The binder covers a patch where hydrophobic helix side chains meet loops with exposed backbone, on a B12-binding domain-containing protein from unclassified Candidatus Bathyarchaeota.

Target: MRKKNKKTRILLSKVGVDVHDRGLKVIAAALRDAGMEVIYLGASRFQDEIVKSAEEEDVDAIGISSMEGMHHVKIPELMKELREKKIEVPVVCGGIIPMNEANDLKERHGVYEVFSPGSTLKEIVECFRKCTS

Starting minibinder, 91 residues: SAKMFDIQQAAKAIAWKALQIEGKKQGMSDEEIYKKMIEQLAALEEVESVEDLKALAREYVEDGALPNATEEEKQEVIREAEEHIKEIENQ

Co-folded model of the target and the binder:
């Protein structure tokens, strides 16, 4: 049940030991400027930490950044754990992800959207607005 | 700063396209291509202007960074850059 007057709450996290992408902080600021609440977990998070935070904070969507090439393992594991906990919020992924793997994540694992390099900040913010409306 | 983010995203898109083209021609695995992309991320985050984007695209196409790419594949890199630049400048 969606509460009136509650700000949309977005959980943003990196997976793995990715220290080369400053863009997630820029995305967090843009989401906040758009009127959303952002829970930023930072880097090097295991899937259980992400799932626990999503549950405890009652988030409306999850954004995951992955730049290490482990997305084909870690993101499906995350989606499975969310499903087991009955956390049915949209998950948006970004990173260096080949098209065939992006399609697999969406079609087989229930990821809402996958952003490749080249996606604009405006597109990313509108995606979160759309999937939580 | 939204413009700066979009410029840096475009730089990453250009580099990723070029690396996939050349890496596949060289028989590189997806993991090897990812590693090369990660090694470039710090430099790509220093791209700050449309002029920098044009120079990056020219470097890939004109300076021999794609020795195994066909002319059509080089045109794809240029089109990628032109599309991103147009979008950035039309905001």
């Amino acid at each position: 049940m969606r509460k009136k007057n509650k700000k949309t709450r977005i959980l943003l996290s990196k997976v793995g030991v990715d220290v080369h992408d400053r863009g997630l902080k820029v995305i967090a600021a843009a989401l906040r400027d758009a009127g959303m609440e952002v829970i930023y977990l930072g880097a090097s998070r295991f899937q259980d930490e992400i799932v626990k935070s999503a549950e405890e904070e009652d988030v409306d969507a999850i954004g995951i950044s992955s730049m290490e090439g482990m997305h084909h393992v870690k993101i499906p594991e995350l989606m499975k754990e969310l499903r087991e906990k009955k956390i049915e919020v949209p998950v948006v992924c970004g990173g260096i992800i080949p098209m065939n793997e992006a399609n697999d994540l969406k079609e087989r694992h229930g990821v809402y959207e996958v952003f490749s390099p080249g996606s604009t900040l405006k597109e990313i913010v509108e995606c979160f607005r759309k999937c939580t409306s | 700063s939204a413009k700066m983010f979009d410029i840096q995203q475009a730089a990453k898109a250009i580099a990723w396209k070029a690396l996939q083209i050349e890496g596949k021609k060289q028989g590189m695995s997806d993991e090897e291509i990812y590693k090369k992309m990660i090694e470039q991320l710090a430099a790509l985050e220093e791209v700050e202007s449309v002029e920098d984007l044009k120079a990056l695209a020219r470097e890939y196409v004109e300076d021999g960074a794609l020795p195994n790419a066909t002319e059509e594949e080089k045109q794809e890199v240029i089109r990628e850059a032109e599309e991103h630049i147009k979008e950035i400048e039309n905001q």

Binder helix 1 lies along the target's Pro117–Thr120 loop and reaches the neighbouring helices, while helix 2 covers target Ile96. Every substitution below is in the binder, and they come in pairs, so neither partner alone can take the credit or blame. All structures and outcomes reflect a model's computed view of the interface, not measurements.

## Mutant 1

Is A10Q with A13G a predicted binding upgrade over the starting design?

Prediction: Yes, an upgrade. In helix 1, Gln10 hydrogen-bonds to the backbone of target Gly118, which alanine only grazed, while Gly13 gives up packing against target Pro117. The new bond may outweigh that loss. Both substitutions carry forward as the running best.

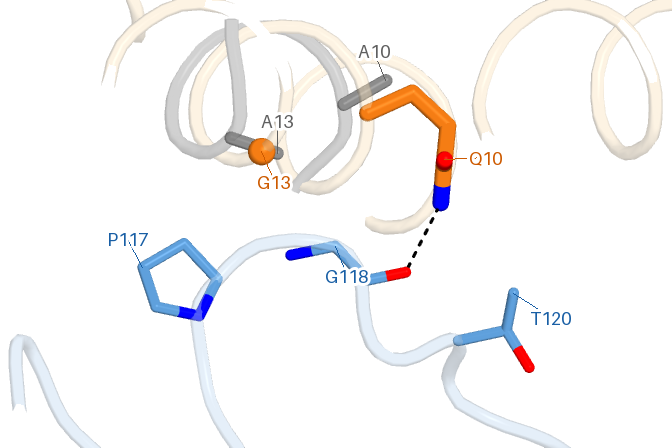
A10Q and A13G near target Pro117, Gly118 and Thr120, with old side chains gray, new ones orange and target residues blue. In every panel, a dashed line is a polar contact in that particular model; the text goes by what most predictions agree on, which may be fewer bonds.

## Mutant 2

What do W16V and H84T do to target engagement?

Prediction: Probably much weaker engagement. Binder Trp16 spans target Ile96, Ile97, Pro98 and Pro117, whereas valine reaches only Pro117. In helix 4, Thr84 loses histidine's contact with target Thr120. Both replacements seem too short.

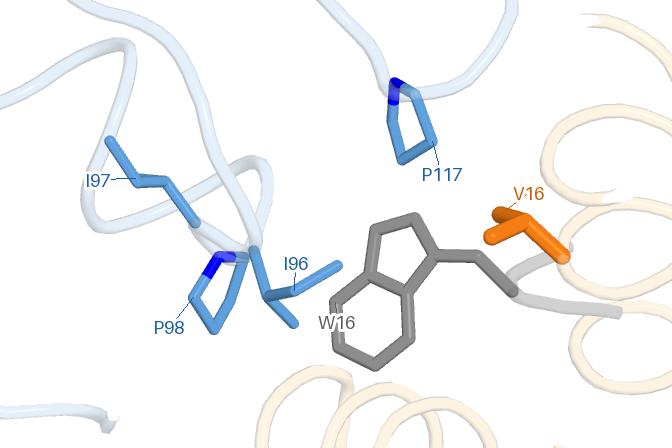
W16V near target Ile96, Ile97, Pro98 and Pro117.

## Mutant 3

Is the interaction likely to be reinforced by D6P and I38K?

Prediction: No, likely badly undermined. No reliable placement of the binder emerges. Its Asp6 hydrogen-bonds to the backbone of target Leu121; proline cannot do this and may distort helix 1. Lys38 adds charge where isoleucine skimmed the target's hydrophobic Met67 and Ile96.

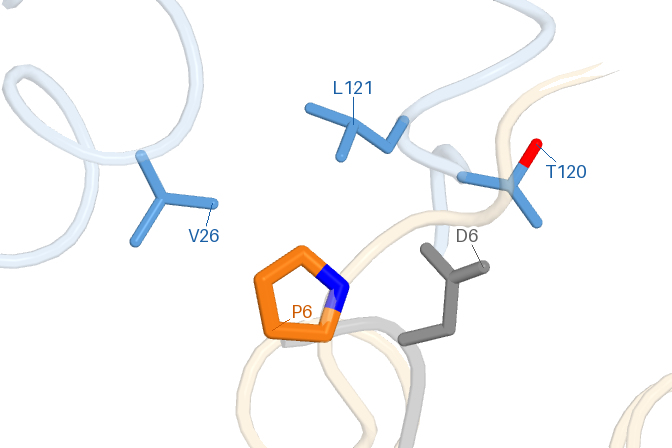
D6P, laid onto the earlier pose, near target Val26, Thr120 and Leu121.

## Mutant 4

Are D6L and Q9R expected to make this a weaker binder?

Prediction: Yes, far weaker. The modelled position becomes uncertain. Leucine cannot replace binder Asp6's hydrogen bond, and arginine may fit poorly where binder Gln9 bonds to the backbone of target Gly118 and Ser119.

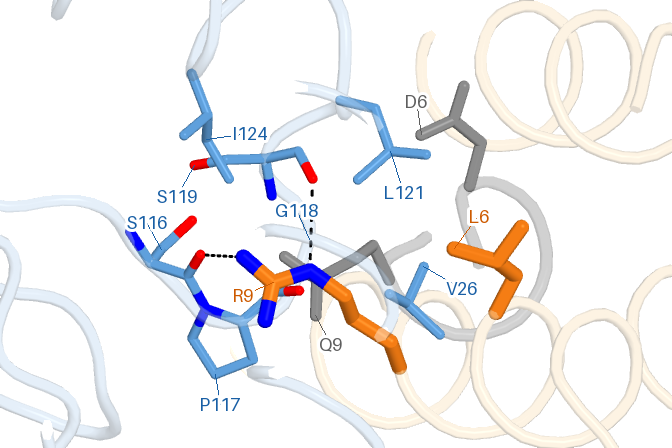
D6L and Q9R near target Ser116–Ser119 and Leu121.

## Mutant 5

Is the M37L, H84F variant a predicted improvement over the running best?

Prediction: No, a large step backward. Binder Leu37 still rests on target Ile96, but Phe84 hardly reaches target Thr120. Binder Gln9 and Gln10 both lose hydrogen bonds to target Gly118, and Gln9 picks up target Pro117, suggesting that helix 1 shifts along the loop.

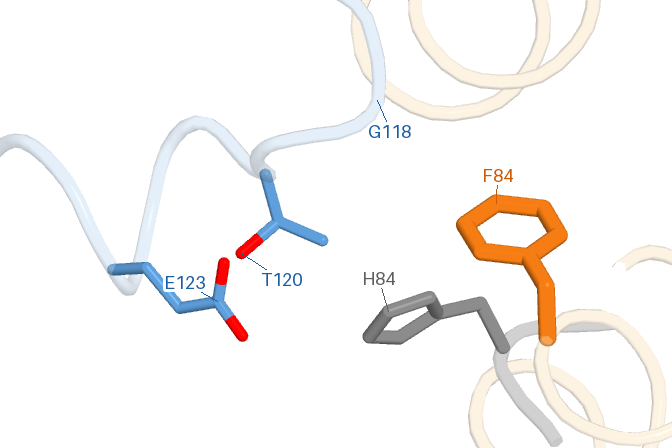
H84F near target Gly118, Thr120 and Glu123.

## Mutant 6

Is F5W with G13A a predicted upgrade?

Prediction: No, a steep downgrade. Binder Phe5 nestles among target Gly23, Val26, Ile27, Leu121 and Ile124. Tryptophan trades Gly23 for Thr120, perhaps because it is too broad to sit the same way. Binder Ala13 regains target Pro117, but His84 loses target Thr120.

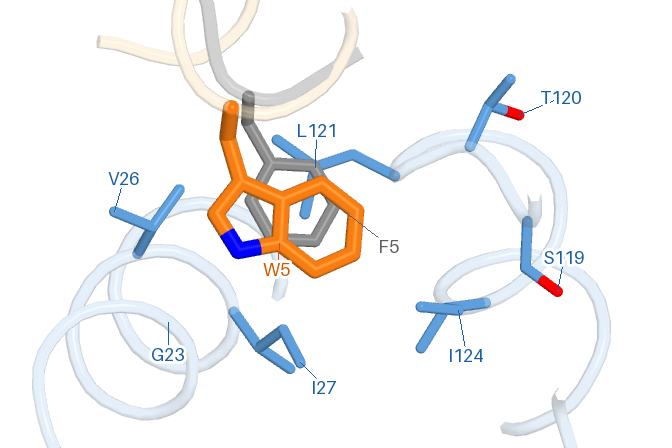
F5W near target Gly23, Val26, Ile27, Thr120, Leu121 and Ile124.

## Mutant 7

How do W16F and Y34W affect target engagement?

Prediction: Probably much weaker engagement. Binder Phe16 keeps tryptophan's four partners, though with a smaller ring. In helix 2, Trp34 exchanges tyrosine's hydrogen bonds to the target's Met67–Gly69 backbone for one to Ile96, and binder His84 leaves target Thr120. Poorer shape matching is plausible, but the contacts give no clear cause.

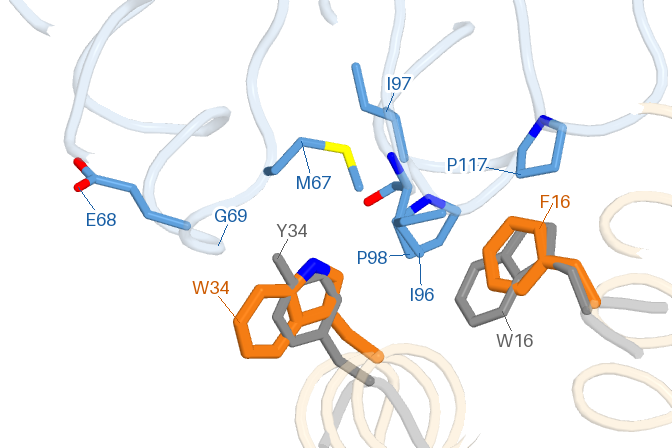
W16F and Y34W near target Met67–Gly69, Ile96–Pro98 and Pro117.

## Mutant 8

Are W16Y and L41V likely to reinforce the interaction?

Prediction: No, they likely undermine it severely. Binder Tyr16 loses target Ile97 and Pro98, while Val41 in helix 2 keeps target Met67 but loses Ile96. The smaller side chains apparently leave this hydrophobic patch less well covered.

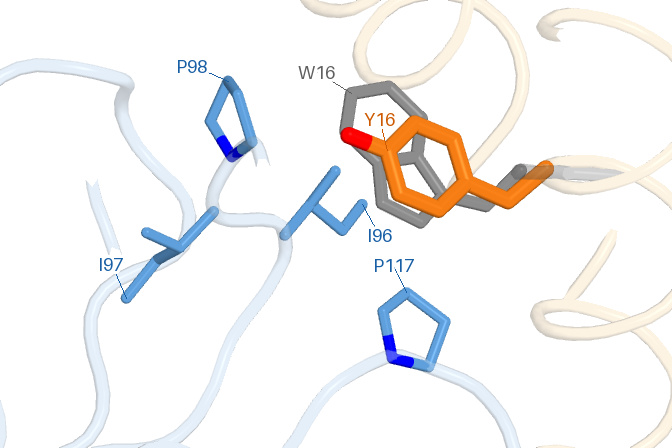
W16Y near target Ile96–Pro98 and Pro117.

## Mutant 9

Should we expect a weaker binder from Q9I and E80D?

Prediction: Yes, a much weaker one. The model finds no dependable arrangement. Isoleucine lacks the amide that binder Gln9 offers the backbone of target Ser119, a plausible cause. In helix 4, Asp80 retains the negative charge that glutamate held near target Glu123.

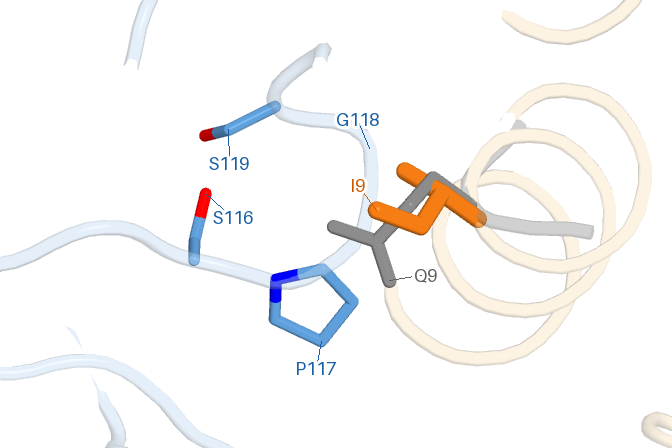
Q9I near target Ser116–Ser119.

## Mutant 10

Is the F5L, D6E variant expected to improve on the running best?

Prediction: No, it is a major step backward. With the complex uncertain, only the old contacts offer clues. Leucine may underfill binder Phe5's hydrophobic site, and glutamate may be too long to reproduce Asp6's bond to target Leu121.

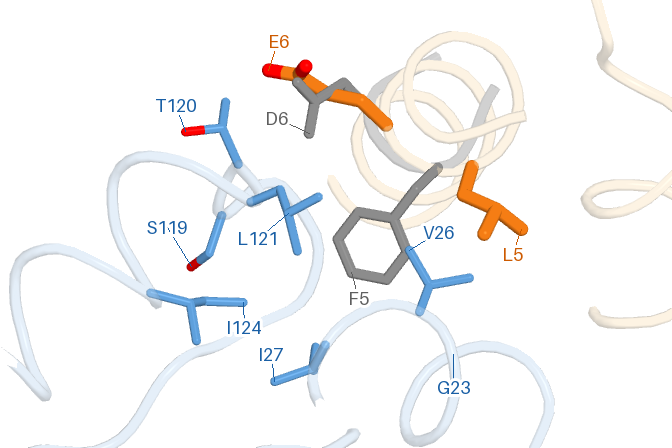
F5L and D6E, laid onto the earlier pose, near target Val26, Ile27, Thr120 and Leu121.

## Mutant 11

Is F5Y with G13M a predicted binding upgrade?

Prediction: No, a downgrade. Binder Tyr5 keeps phenylalanine's partners, and Met13 lies against target Pro117 and Gly118. However, binder Gln9 and Gln10 lose some packing on that loop. Methionine may crowd it, or tyrosine's hydroxyl may sit poorly in nonpolar surroundings.

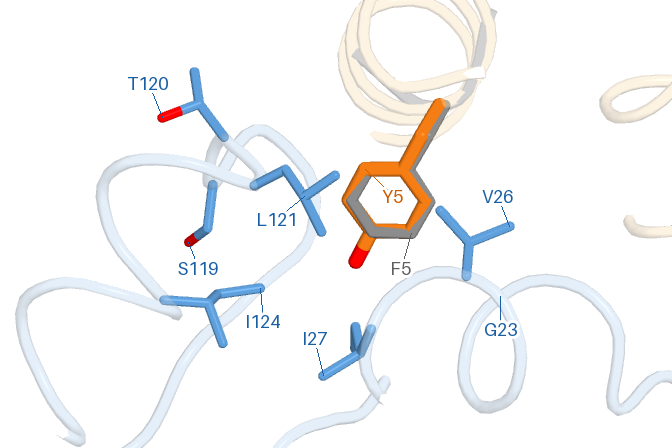
F5Y near target Gly23, Val26, Ile27, Leu121 and Ile124.

## Mutant 12

What follows for target engagement from D6H and E45D?

Prediction: Probably far weaker engagement. Binder His6 touches target Leu121 but loses the backbone hydrogen bond, and neighbouring Phe5 loses target Ile124. In helix 2, Asp45 seems too short to keep glutamate's salt bridge with target Arg22.

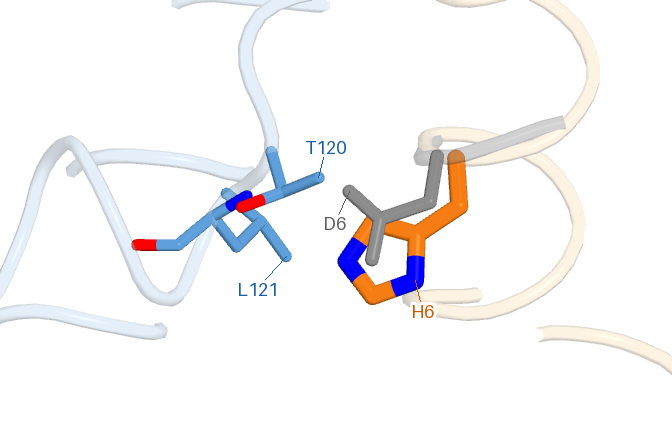
D6H near target Thr120 and Leu121.

## Mutant 13

Is the interaction likely to be reinforced by Q9Y and E87Y?

Prediction: No, likely greatly undermined. The binder cannot be placed with confidence. A rigid ring probably cannot mimic binder Gln9's fit against the target's loop backbone. Binder Glu87 only brushed target Lys122, so it had little contact to lose.

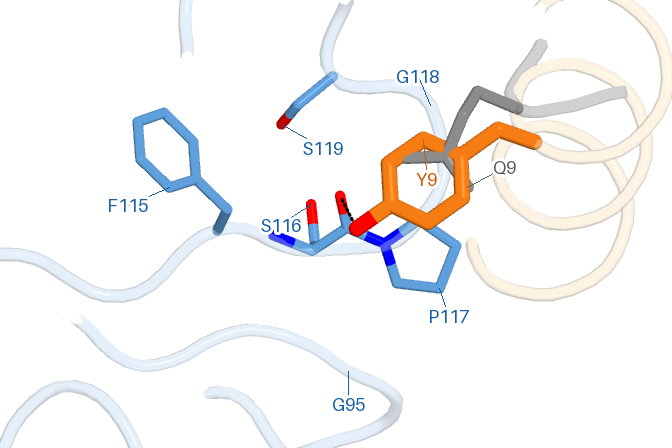
Q9Y near target Gly95 and Phe115–Ser119.

## Mutant 14

Are F5I and G13L predicted to weaken binding?

Prediction: Yes, considerably. No trustworthy complex emerges. Branched isoleucine lacks the flat face of binder Phe5, and leucine may crowd target Pro117 and Gly118 where glycine left room.

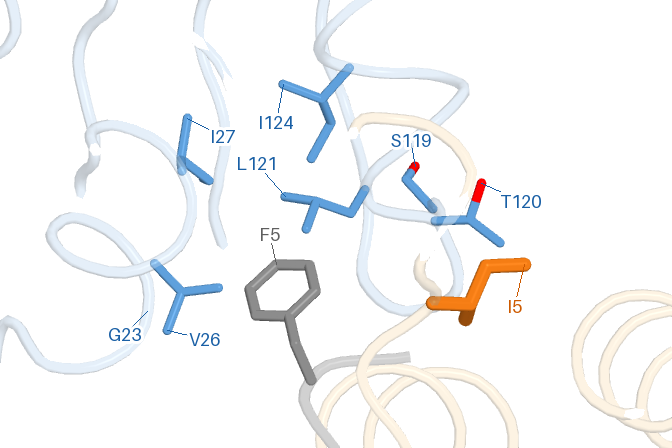
F5I, laid onto the earlier pose, near target Gly23, Val26, Ile27, Leu121 and Ile124.

## Mutant 15

Is the D6N, Y34F variant a predicted improvement over the running best?

Prediction: Yes, an improvement. Binder Asn6, neutral but similar in size to aspartate, keeps the contact with target Thr120 and the bond to Leu121. Binder Phe34 still covers target Glu68, Gly69 and Ile96, so tyrosine's lost hydrogen bonds appear dispensable. Helix 4 now meets target Gly118, with Glu80 packing against it and His84 bonding to its backbone. Both substitutions join the running best.

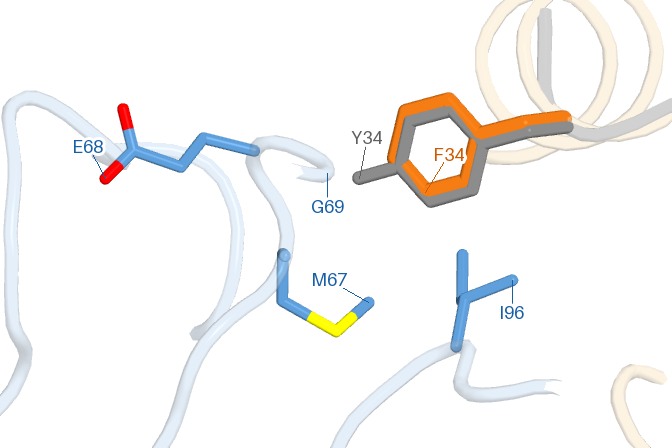
Y34F near target Met67–Gly69 and Ile96.

## Mutant 16

Is N6Q with K12I a predicted upgrade?

Prediction: No, a sharp downgrade. Binder Gln6 makes no lasting contact, suggesting that one extra carbon spoils the hydrogen-bond geometry. Binder Ile12 gains packing on target Pro117, but Gln9 loses its bond to target Ser119.

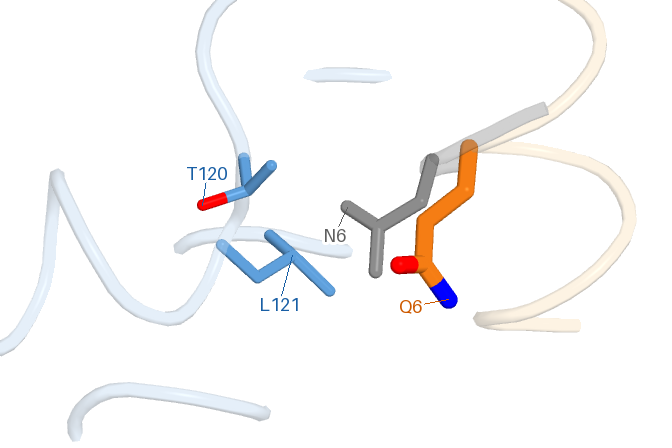
N6Q near target Thr120 and Leu121.

## Mutant 17

What do Q10A and D30A mean for target engagement?

Prediction: Probably much weaker engagement. Binder Ala30 removes a negative charge near target Glu101, which in principle should help. However, Ala10 cannot keep glutamine's bond to target Gly118, and binder Glu80 and His84 also let go of that residue. These losses presumably dominate.

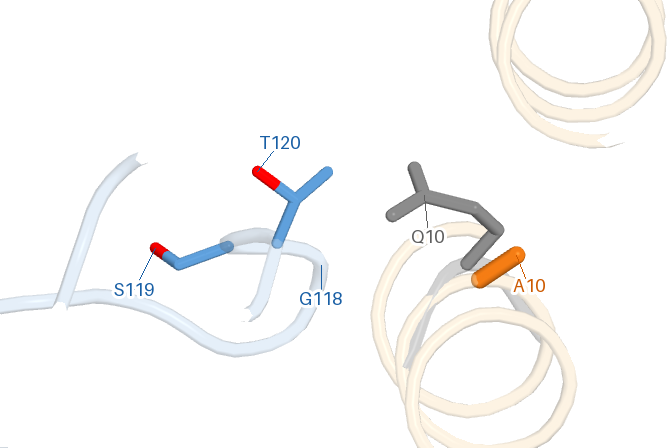
Q10A near target Gly118–Thr120.

## The resulting design

The overall best is mutant 15, which carries D6N, A10Q, A13G and Y34F and is predicted to bind far better than the start.

Final sequence: SAKMFNIQQQAKGIAWKALQIEGKKQGMSDEEIFKKMIEQLAALEEVESVEDLKALAREYVEDGALPNATEEEKQEVIREAEEHIKEIENQ

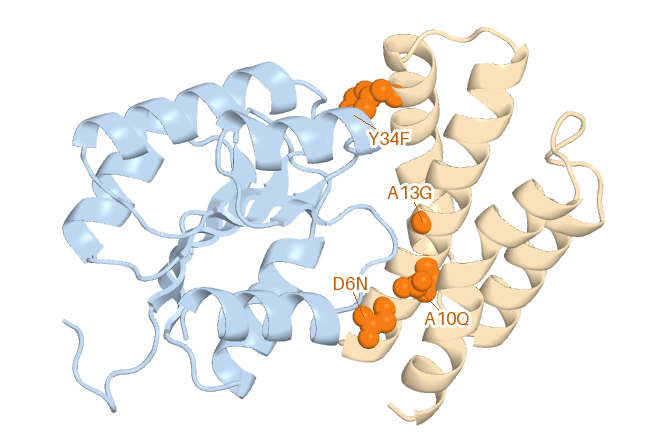
The final complex, with the target pale blue, the binder pale orange and side chains that differ from the start as orange spheres.

## What this target wants

The predictions favor two hydrophobic anchors. Binder Phe5 fills the site between the target's helices, while Trp16 spans target Ile96–Pro98 and Pro117, supported around Ile96 by binder Phe34, Met37 and Leu41.

Between the anchors, they favor polar side chains sized to bond with the target's Gly118–Leu121 backbone: binder Asn6 (or aspartate), Gln9, Gln10 and His84, with a small Gly13 alongside.

Bearing in mind that substitutions are paired, the predictions argue against replacing binder Phe5, Gln9 or His84, shrinking Gln10, Trp16 or Leu41, and putting longer or nonpolar residues at position 6 or bulky ones at position 13.